User: A catalytic cysteine sits in the site on this target, a thioredoxin-dependent peroxiredoxin, and the binder is a 78-residue minibinder.

Target: MRMLETGAQAPDFTLSDQDGNDVSLTALTGAGKTVVVYFYPKADTPGCTTQACSVRDHAEEYAAANAVVLGVSPDPVAKVKKFHAKHDMNFTLLADEDHAVSEQFGVWAEKSMYGKTYMGNLRATFIIAPTGEITHVFPKVSPKTHDDVVLTALGGTALDG

Starting binder: QYEEYTEEEAREAIAFMARRYAILKSEEAEKLSVEEVKAMMKEINKMYDRFGGNEEFRKLFTDFMNYADDYIEFREYQ

Predicted complex (target, then binder):
């Protein structure tokens, strides 16, 4: 399974958000939005919480870049809802319980620790232009630096200092 | 193939893993070094050799390992 690359057309998907409402990638790009799709391993872990709360806290910067952020994990909707409510998230979290969308992006991977393997999402982020083209791929993102990296790619706002 | 185990032994193994997972999810986790968390993961990995065929054990094992891996990554990347 190979991670998607820059220049590729992002596969379309529709997933349920934290409230059980359908969110379609092509509906957002067709409305002229840049879409930041980030994948994370598991709702309400320390790293995933740090990443999601940082996205929440940079909401104005994403809005200024005409960007919608979608966070995707293999958790069921009920867990995503609890995570979203617990931290007062102000952006969309999507449930990919059967990991089908994560597989399409090539981020559902076999991980290995001390000789045993288990499946999970890589912490990867994709920027998708309104044309549907993947313009940036960040295959391994630190939770603490995620927004600096992504916002720089969206318009360089973090680098003007 | 796999060593035999009783339902009681499987229940005890699942409970053992659940207690470790609860510690890792609690405020007490801040008192653990990264090396201590890795030791916890290694301990639970050894249990997989015996109990890996048990569905409930496997589900908790996957959940624990994804959490612990994320926790270590969080601690090691500033």
């Amino acid at each position: 399974m190979r991670m998607l690359e820059t220049g590729a057309q992002a596969p379309d998907f529709t997933l349920s958000d934290q409230d059980g409402n359908d969110v379609s990638l092509t509906a957002l790009t067709g409305a002229g939005k840049t879409v930041v799709v980030y994948f994370y391993p598991k709702a309400d872990t320390p790293g995933c919480t740090t990443q999601a709360c940082s996205v929440r806290d940079h909401a104005e910067e994403y809005a200024a870049a005409n960007a919608v952020v979608l966070g995707v994990s293999p958790d069921p909707v009920a867990k995503v809802k609890k995570f979203h409510a617990k931290h007062d998230m102000n952006f969309t979290l999507l449930a990919d319980e059967d990991h089908a969308v994560s597989e399409q992006f090539g981020v559902w991977a076999e991980k290995s620790m001390y000789g045993k393997t288990y499946m999970g999402n890589l912490r990867a982020t994709f920027i998708i232009a309104p044309t549907g083209e993947i313009t940036h791929v960040f295959p391994k993102v630190s939770p603490k630096t995620h927004d600096d990296v992504v916002l720089t790619a969206l318009g360089g706002t973090a680098l003007d200092g | 193939q796999y060593e035999e185990y009783t339902e009681e032994e499987a229940r005890e193994a699942i409970a053992f893993m659940a207690r470790r997972y609860a510690i890792l999810k609690s405020e007490e986790a801040e008192k653990l070094s990264v090396e201590e968390v890795k030791a916890m993961m290694k301990e639970i990995n050894k249990m997989y050799d015996r109990f890996g065929g048990n569905e409930e054990f496997r589900k908790l094992f996957t959940d624990f390992m994804n959490y612990a891996d994320d926790y270590i990554e969080f601690r090691e990347y500033q």

How should I read the results?

Model: All structures and binding outcomes here are computational estimates, not measurements. Each round makes replacements in the template, the best design so far, and is compared with it.

User: Round 1 is K42E+F74T. Binder Lys42 rests against target Tyr114, and binder Phe74 against target Pro46 and Gly47. What happens?

Model: The pair is predicted to impair binding, and no reliable pose emerges. Threonine probably covers the proline less well than a ring, though the charge reversal may also contribute.

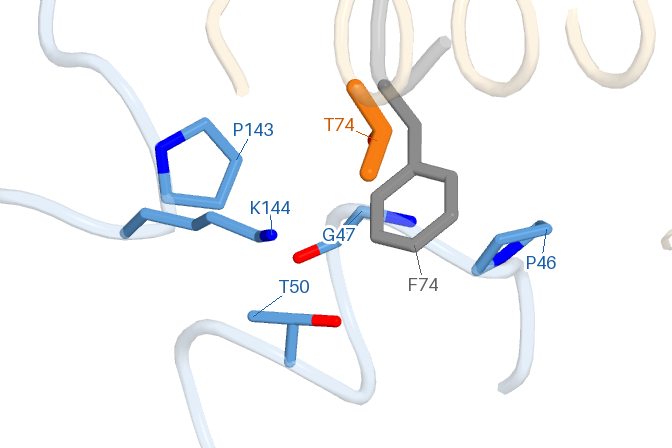
F74T near target Pro46, Gly47 and Pro143, with the old side chain gray, the new one orange and target residues blue. Each close-up shows one of several predicted models, with close polar atoms joined by dashes; some don't hold up in repeat predictions, and the text doesn't count them.

User: What about E73M+Q78E? Binder Glu73 grazes target Arg123 and Val141, and binder Gln78 grazes target Lys144.

Model: The variant scores level with the template, which stays. Met73 lies against target Pro143 and Glu78 against target Lys144, but these contacts bring no net gain.

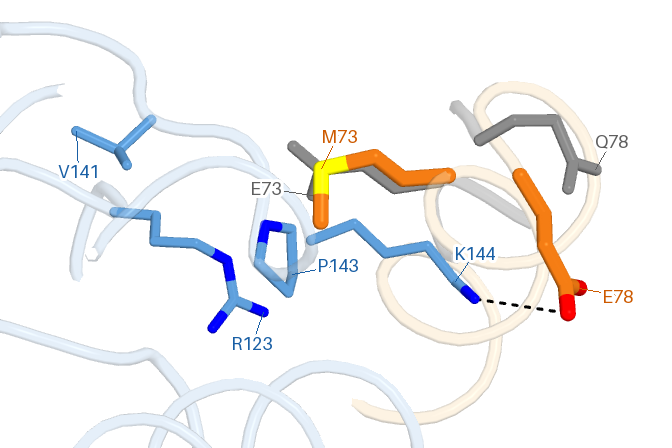
E73M+Q78E with target Arg123, Val141, Pro143 and Lys144.

User: And F61R+D70I? Binder Phe61 brushes target Lys116. Binder Asp70 hydrogen-bonds to target Thr45 and the Gly47 backbone, and forms a salt bridge with target Arg123.

Model: The modelled interface deteriorates, leaving the binder's placement uncertain. Isoleucine cannot make those polar bonds, and arginine may be repelled by target Lys116.

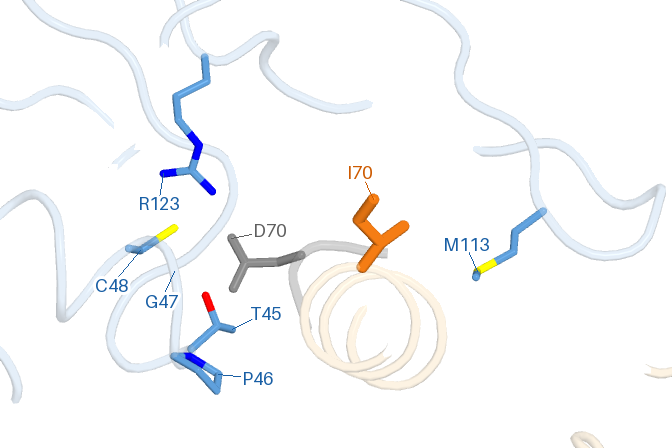
D70I beside target Thr45, Gly47, Cys48 and Arg123.

User: Round 4, N45Q+D70S, changes that aspartate along with binder Asn45, which hydrogen-bonds to the backbone of target Met113 and Tyr114. How does it fare?

Model: It scores below the template, without a dependable pose. Serine lacks the charge to pair with target Arg123, and the longer glutamine may fit poorly against the backbone.

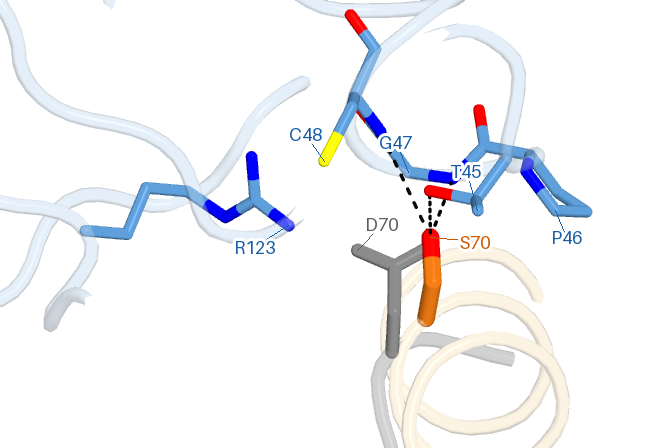
D70S with target Thr45, Gly47 and Arg123.

User: K42R+D49N alters binder Lys42, on target Tyr114, and binder Asp49, salt-bridged to target Lys116. What follows?

Model: Predicted binding is about unchanged, so the template stands. The binder sits differently, however: Arg42 has no lasting target contact and Asn49 just reaches target Lys144. The tie therefore says little about the original contacts.

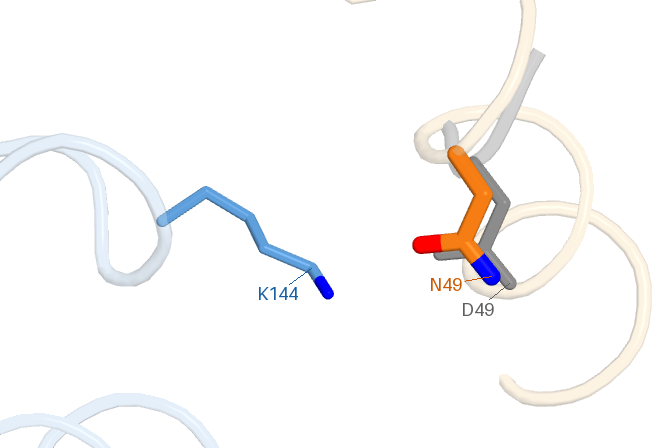
D49N near target Lys144, with the old binder laid onto the new pose.

User: In D69K+E73R, binder Asp69 starts against target Met113, and binder Glu73 lightly touches target Arg123 and Val141. What is the result?

Model: This is computed to be strongly unfavorable, with no trustworthy pose. Two acids become bases near target Lys111 and Arg123, so repulsion is a plausible cause.

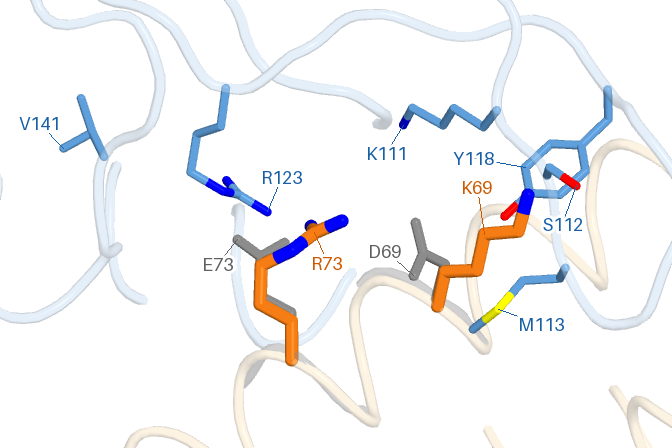
D69K+E73R laid onto the earlier design's pose, near target Lys111, Met113 and Arg123.

User: How about Y67E+D70P? Binder Tyr67 lies on target Thr45 and Pro46, and binder Asp70 bonds to target Thr45, Gly47 and Arg123.

Model: The variant scores below the template and cannot be placed reliably. It gives up a ring and a salt bridge, and proline probably disturbs the binder's fourth helix.

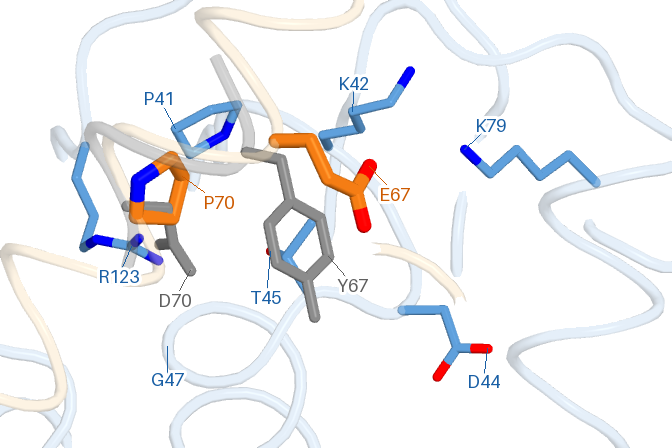
Y67E+D70P with target Lys42, Thr45, Gly47 and Arg123.

User: Round 8 is N45A+D63K. Binder Asn45 bonds to the backbone of target Met113 and Tyr114, and binder Asp63 pairs with target Lys42. What do the predictions say?

Model: The pair is predicted to improve binding and becomes the template. Ala45 only skims target Tyr114 and Lys116, and Lys63 has no persistent target contact, so the contacts do not explain the gain. Alanine may stabilize its helix, but neither replacement is tested alone.

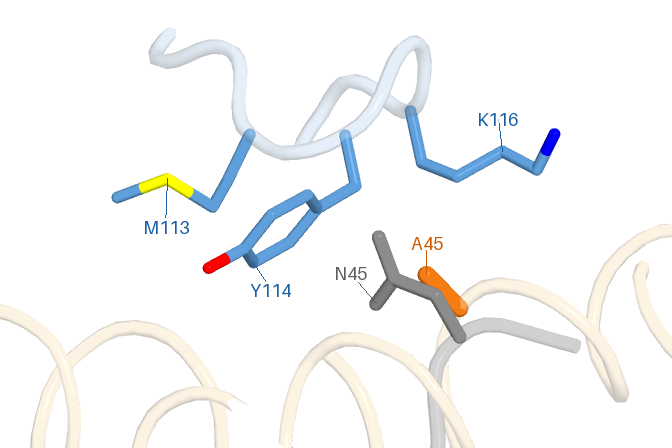
N45A beside target Met113, Tyr114 and Lys116.

User: What does D70M+F74L do? Binder Asp70 keeps its bonds to target Thr45, Gly47 and Arg123, while binder Phe74 covers target Pro46, Gly47 and Thr50.

Model: The modelled interface deteriorates sharply, and no convincing pose remains. Methionine brings a long nonpolar chain to a polar spot, and leucine may not replace the ring's flat face.

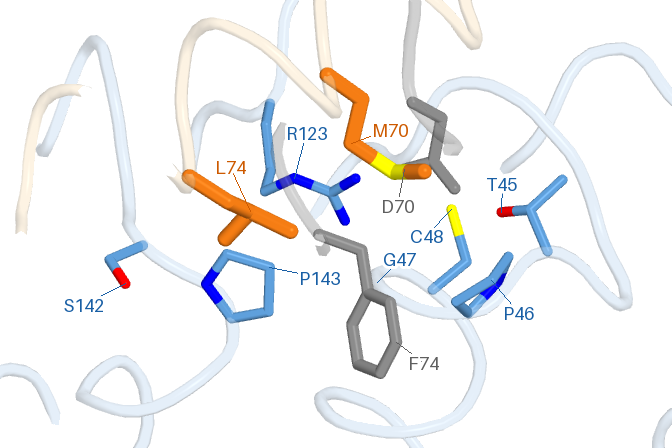
D70M+F74L with target Thr45, Pro46, Gly47 and Arg123.

User: And A18S+A45D? Binder Ala18 has no regular target contact, and binder Ala45 skims target Tyr114 and Lys116.

Model: It scores far below the template, with its placement unresolved. Aspartate may sit badly near target backbone carbonyls despite the nearby lysine, or serine may weaken the binder's first helix.

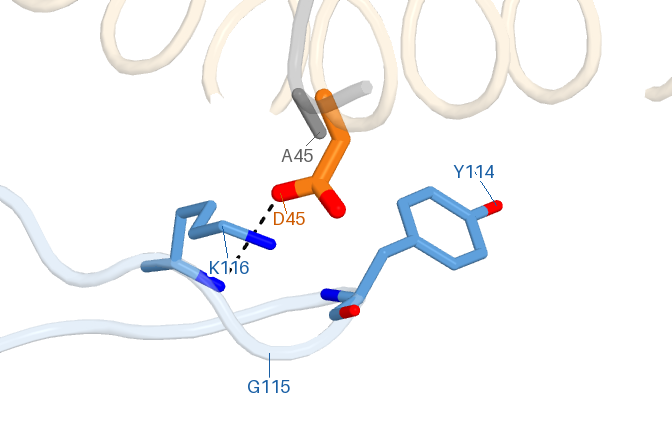
A45D near target Tyr114, Gly115 and Lys116.

User: Y21I+D49H changes binder Tyr21, hydrogen-bonded to target Lys42, and binder Asp49, paired with target Lys116. How does that go?

Model: It is predicted to impair binding severely, and yields no reliable pose. Losing polar links to two separate lysines could explain this, though their shares are unknown.

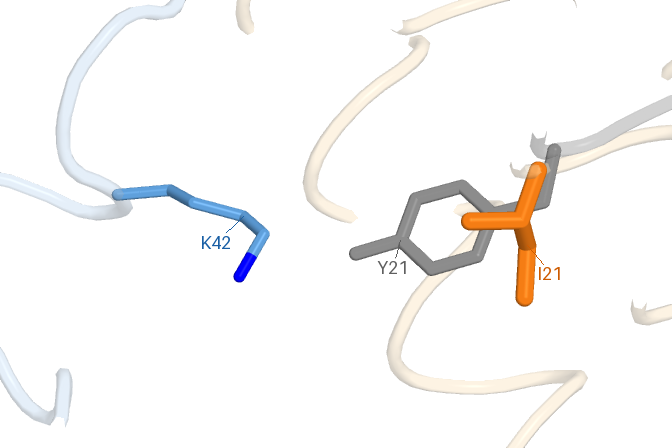
Y21I near target Lys42, with the variant laid onto the earlier design's pose.

User: Round 12 is Y67L+D69S. Binder Tyr67 now lies on target Lys42 and Thr45 and bonds to the target's Asp44 backbone. Binder Asp69 brushes target Met113 and Tyr118. What changes?

Model: The pair is computed to be unfavorable. Leu67 retains only target Thr45, and Ser69 hardly reaches target Tyr118. Leucine seems too small to span the loop, although the lost acid could matter too.

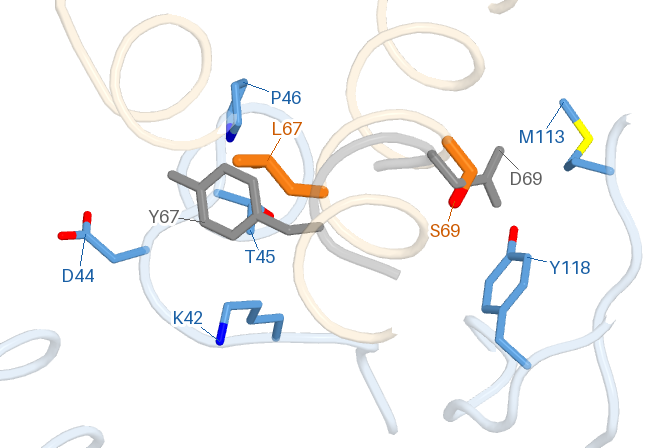
Y67L+D69S with target Lys42, Asp44, Thr45 and Tyr118.

User: What of M41F+M65R? Binder Met41 nestles against target Met113 and Tyr114, and binder Met65 against target Tyr118.

Model: The modelled interface deteriorates. The binder shifts, putting Phe41 on target Pro46 and Arg65 on target Gly47 and Pro143. Binder Phe61 leaves target Lys116 and Tyr118, and binder Asn66 loses its bond to target Lys111. The flexible methionines presumably suit the original fit better.

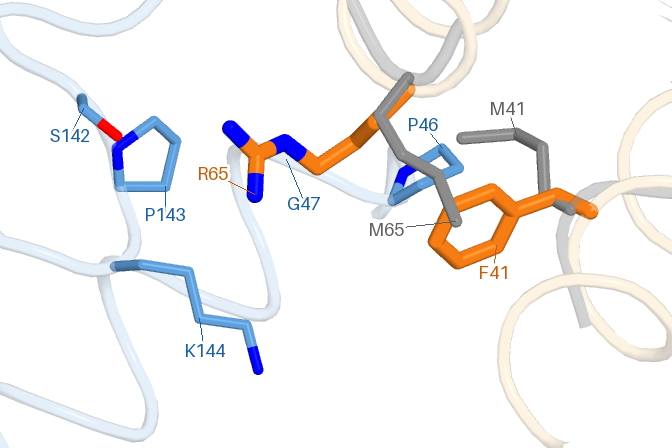
M41F+M65R near target Pro46, Gly47 and Pro143, with the old binder laid onto the new pose.

User: Y67F+D70T replaces binder Tyr67, along target Lys42, Asp44 and Thr45, and binder Asp70, bonded to target Thr45, Gly47 and Arg123. What is the outcome?

Model: It scores above the template and takes its place. Phe67 still covers target Lys42 and Thr45, suggesting the ring matters more than the hydroxyl. Thr70 loses the polar bonds and rests on target Pro41. Meanwhile binder Asp69 gains a salt bridge to target Lys111 and a hydrogen bond to target Tyr118, which may compensate.

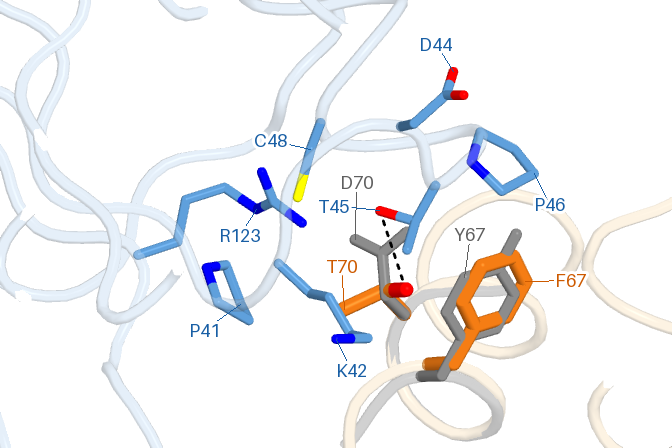
Y67F+D70T with target Pro41, Lys42, Thr45 and Arg123.

User: And Y21S+Y48A? Binder Tyr21 bonds to and lies against target Lys42, while binder Tyr48 leans on target Lys116.

Model: These replacements are predicted to impair binding. Ser21 loses regular contact with the target, though Ala48 still touches target Lys116. Small side chains probably cover the lysines' long hydrocarbon stems poorly.

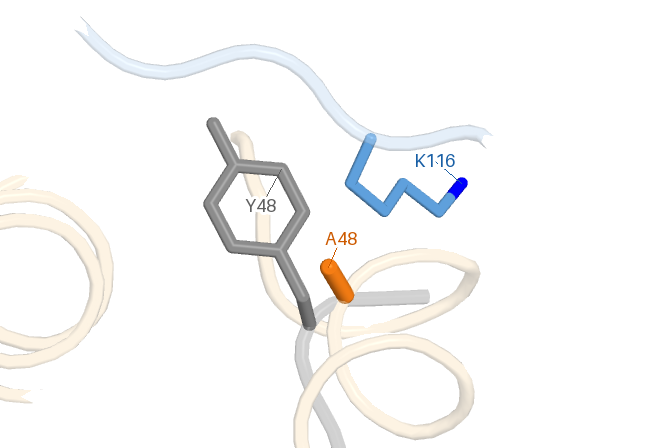
Y48A beside target Lys116.

User: Round 16 is T70D+Y77E. Binder Thr70 rests on target Pro41, and binder Tyr77 on target Ser142. How does it compare?

Model: The modelled interface improves, making this the template. Asp70 regains its bonds to target Thr45 and Arg123, while Glu77 just grazes target Lys144. Binder Glu73 trades a salt bridge with target Arg123 for one with Lys140. Binder Phe67 adds contact with target Asp44, and binder Phe74 with target Pro143. More acid plausibly suits this basic surface, but the credit cannot be divided.

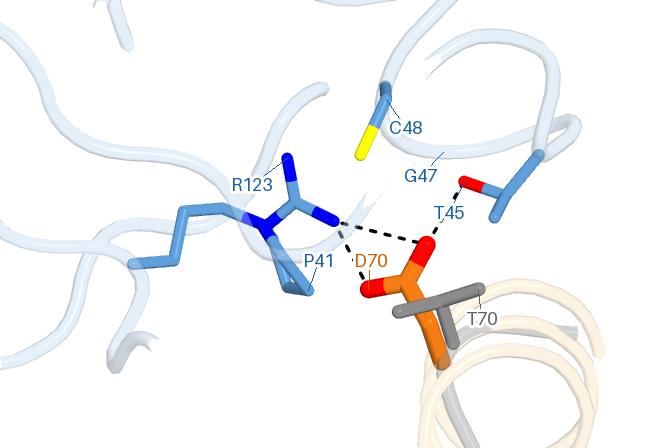
T70D with target Pro41, Thr45, Cys48 and Arg123.

User: What about F67T+D70K? Binder Phe67 spans target Lys42, Asp44 and Thr45, and binder Asp70 bonds to target Thr45 and Arg123.

Model: It is computed to be highly unfavorable, with no credible pose. The ring is gone, and the lysine is probably repelled by target Arg123.

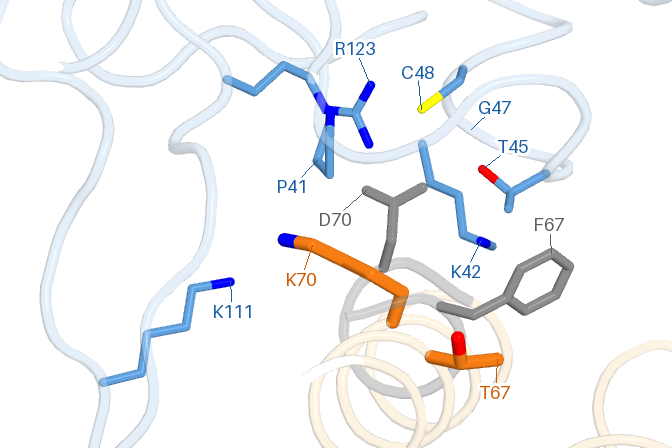
F67T+D70K with target Lys42, Thr45, Lys111 and Arg123.

User: Which design comes out best?

Model: The round 16 template, carrying N45A+D63K+Y67F+Y77E. It scores far above the start, and its interface is predicted with confidence.

Final binder: QYEEYTEEEAREAIAFMARRYAILKSEEAEKLSVEEVKAMMKEIAKMYDRFGGNEEFRKLFTKFMNFADDYIEFREEQ

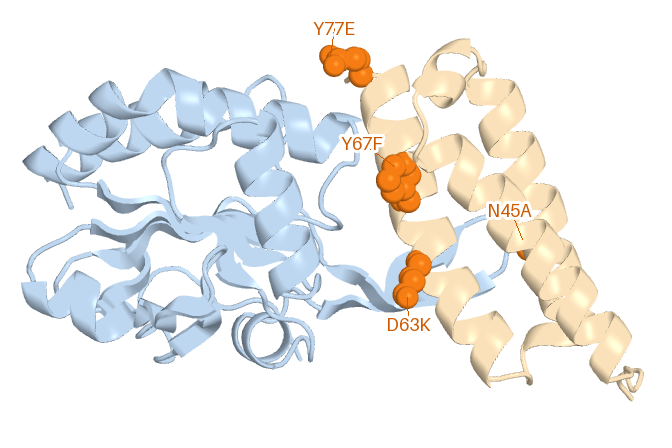
The whole final complex, with the target pale blue, the binder pale orange and side chains that differ from the start as orange spheres.

User: So what does this target want from a binder?

Model: The predictions favor acids facing its basic residues: binder Asp49, Asp69, Asp70 and Glu73 meet target Lys116, Lys111, Arg123 and Lys140, respectively. Aspartate appears in the best design at binder position 70, though threonine also features in an improved one.

They also favor aromatic rings, with binder Phe67, Tyr71 and Phe74 covering the target stretch just before Cys48, and binder Tyr21 and Tyr48 along target Lys42 and Lys116. Binder Met41, Phe61 and Met65 supply nonpolar contact around target Met113, Tyr114 and Tyr118, while binder Asn66 hydrogen-bonds to target Lys111 and the Met119 backbone. Small alanine suits binder position 45.

They disfavor bases at binder positions 69, 70 and 73, proline or large nonpolar residues at 70, and loss of the rings at 21, 67 and 74. Since every replacement comes paired with another, these preferences remain inferences.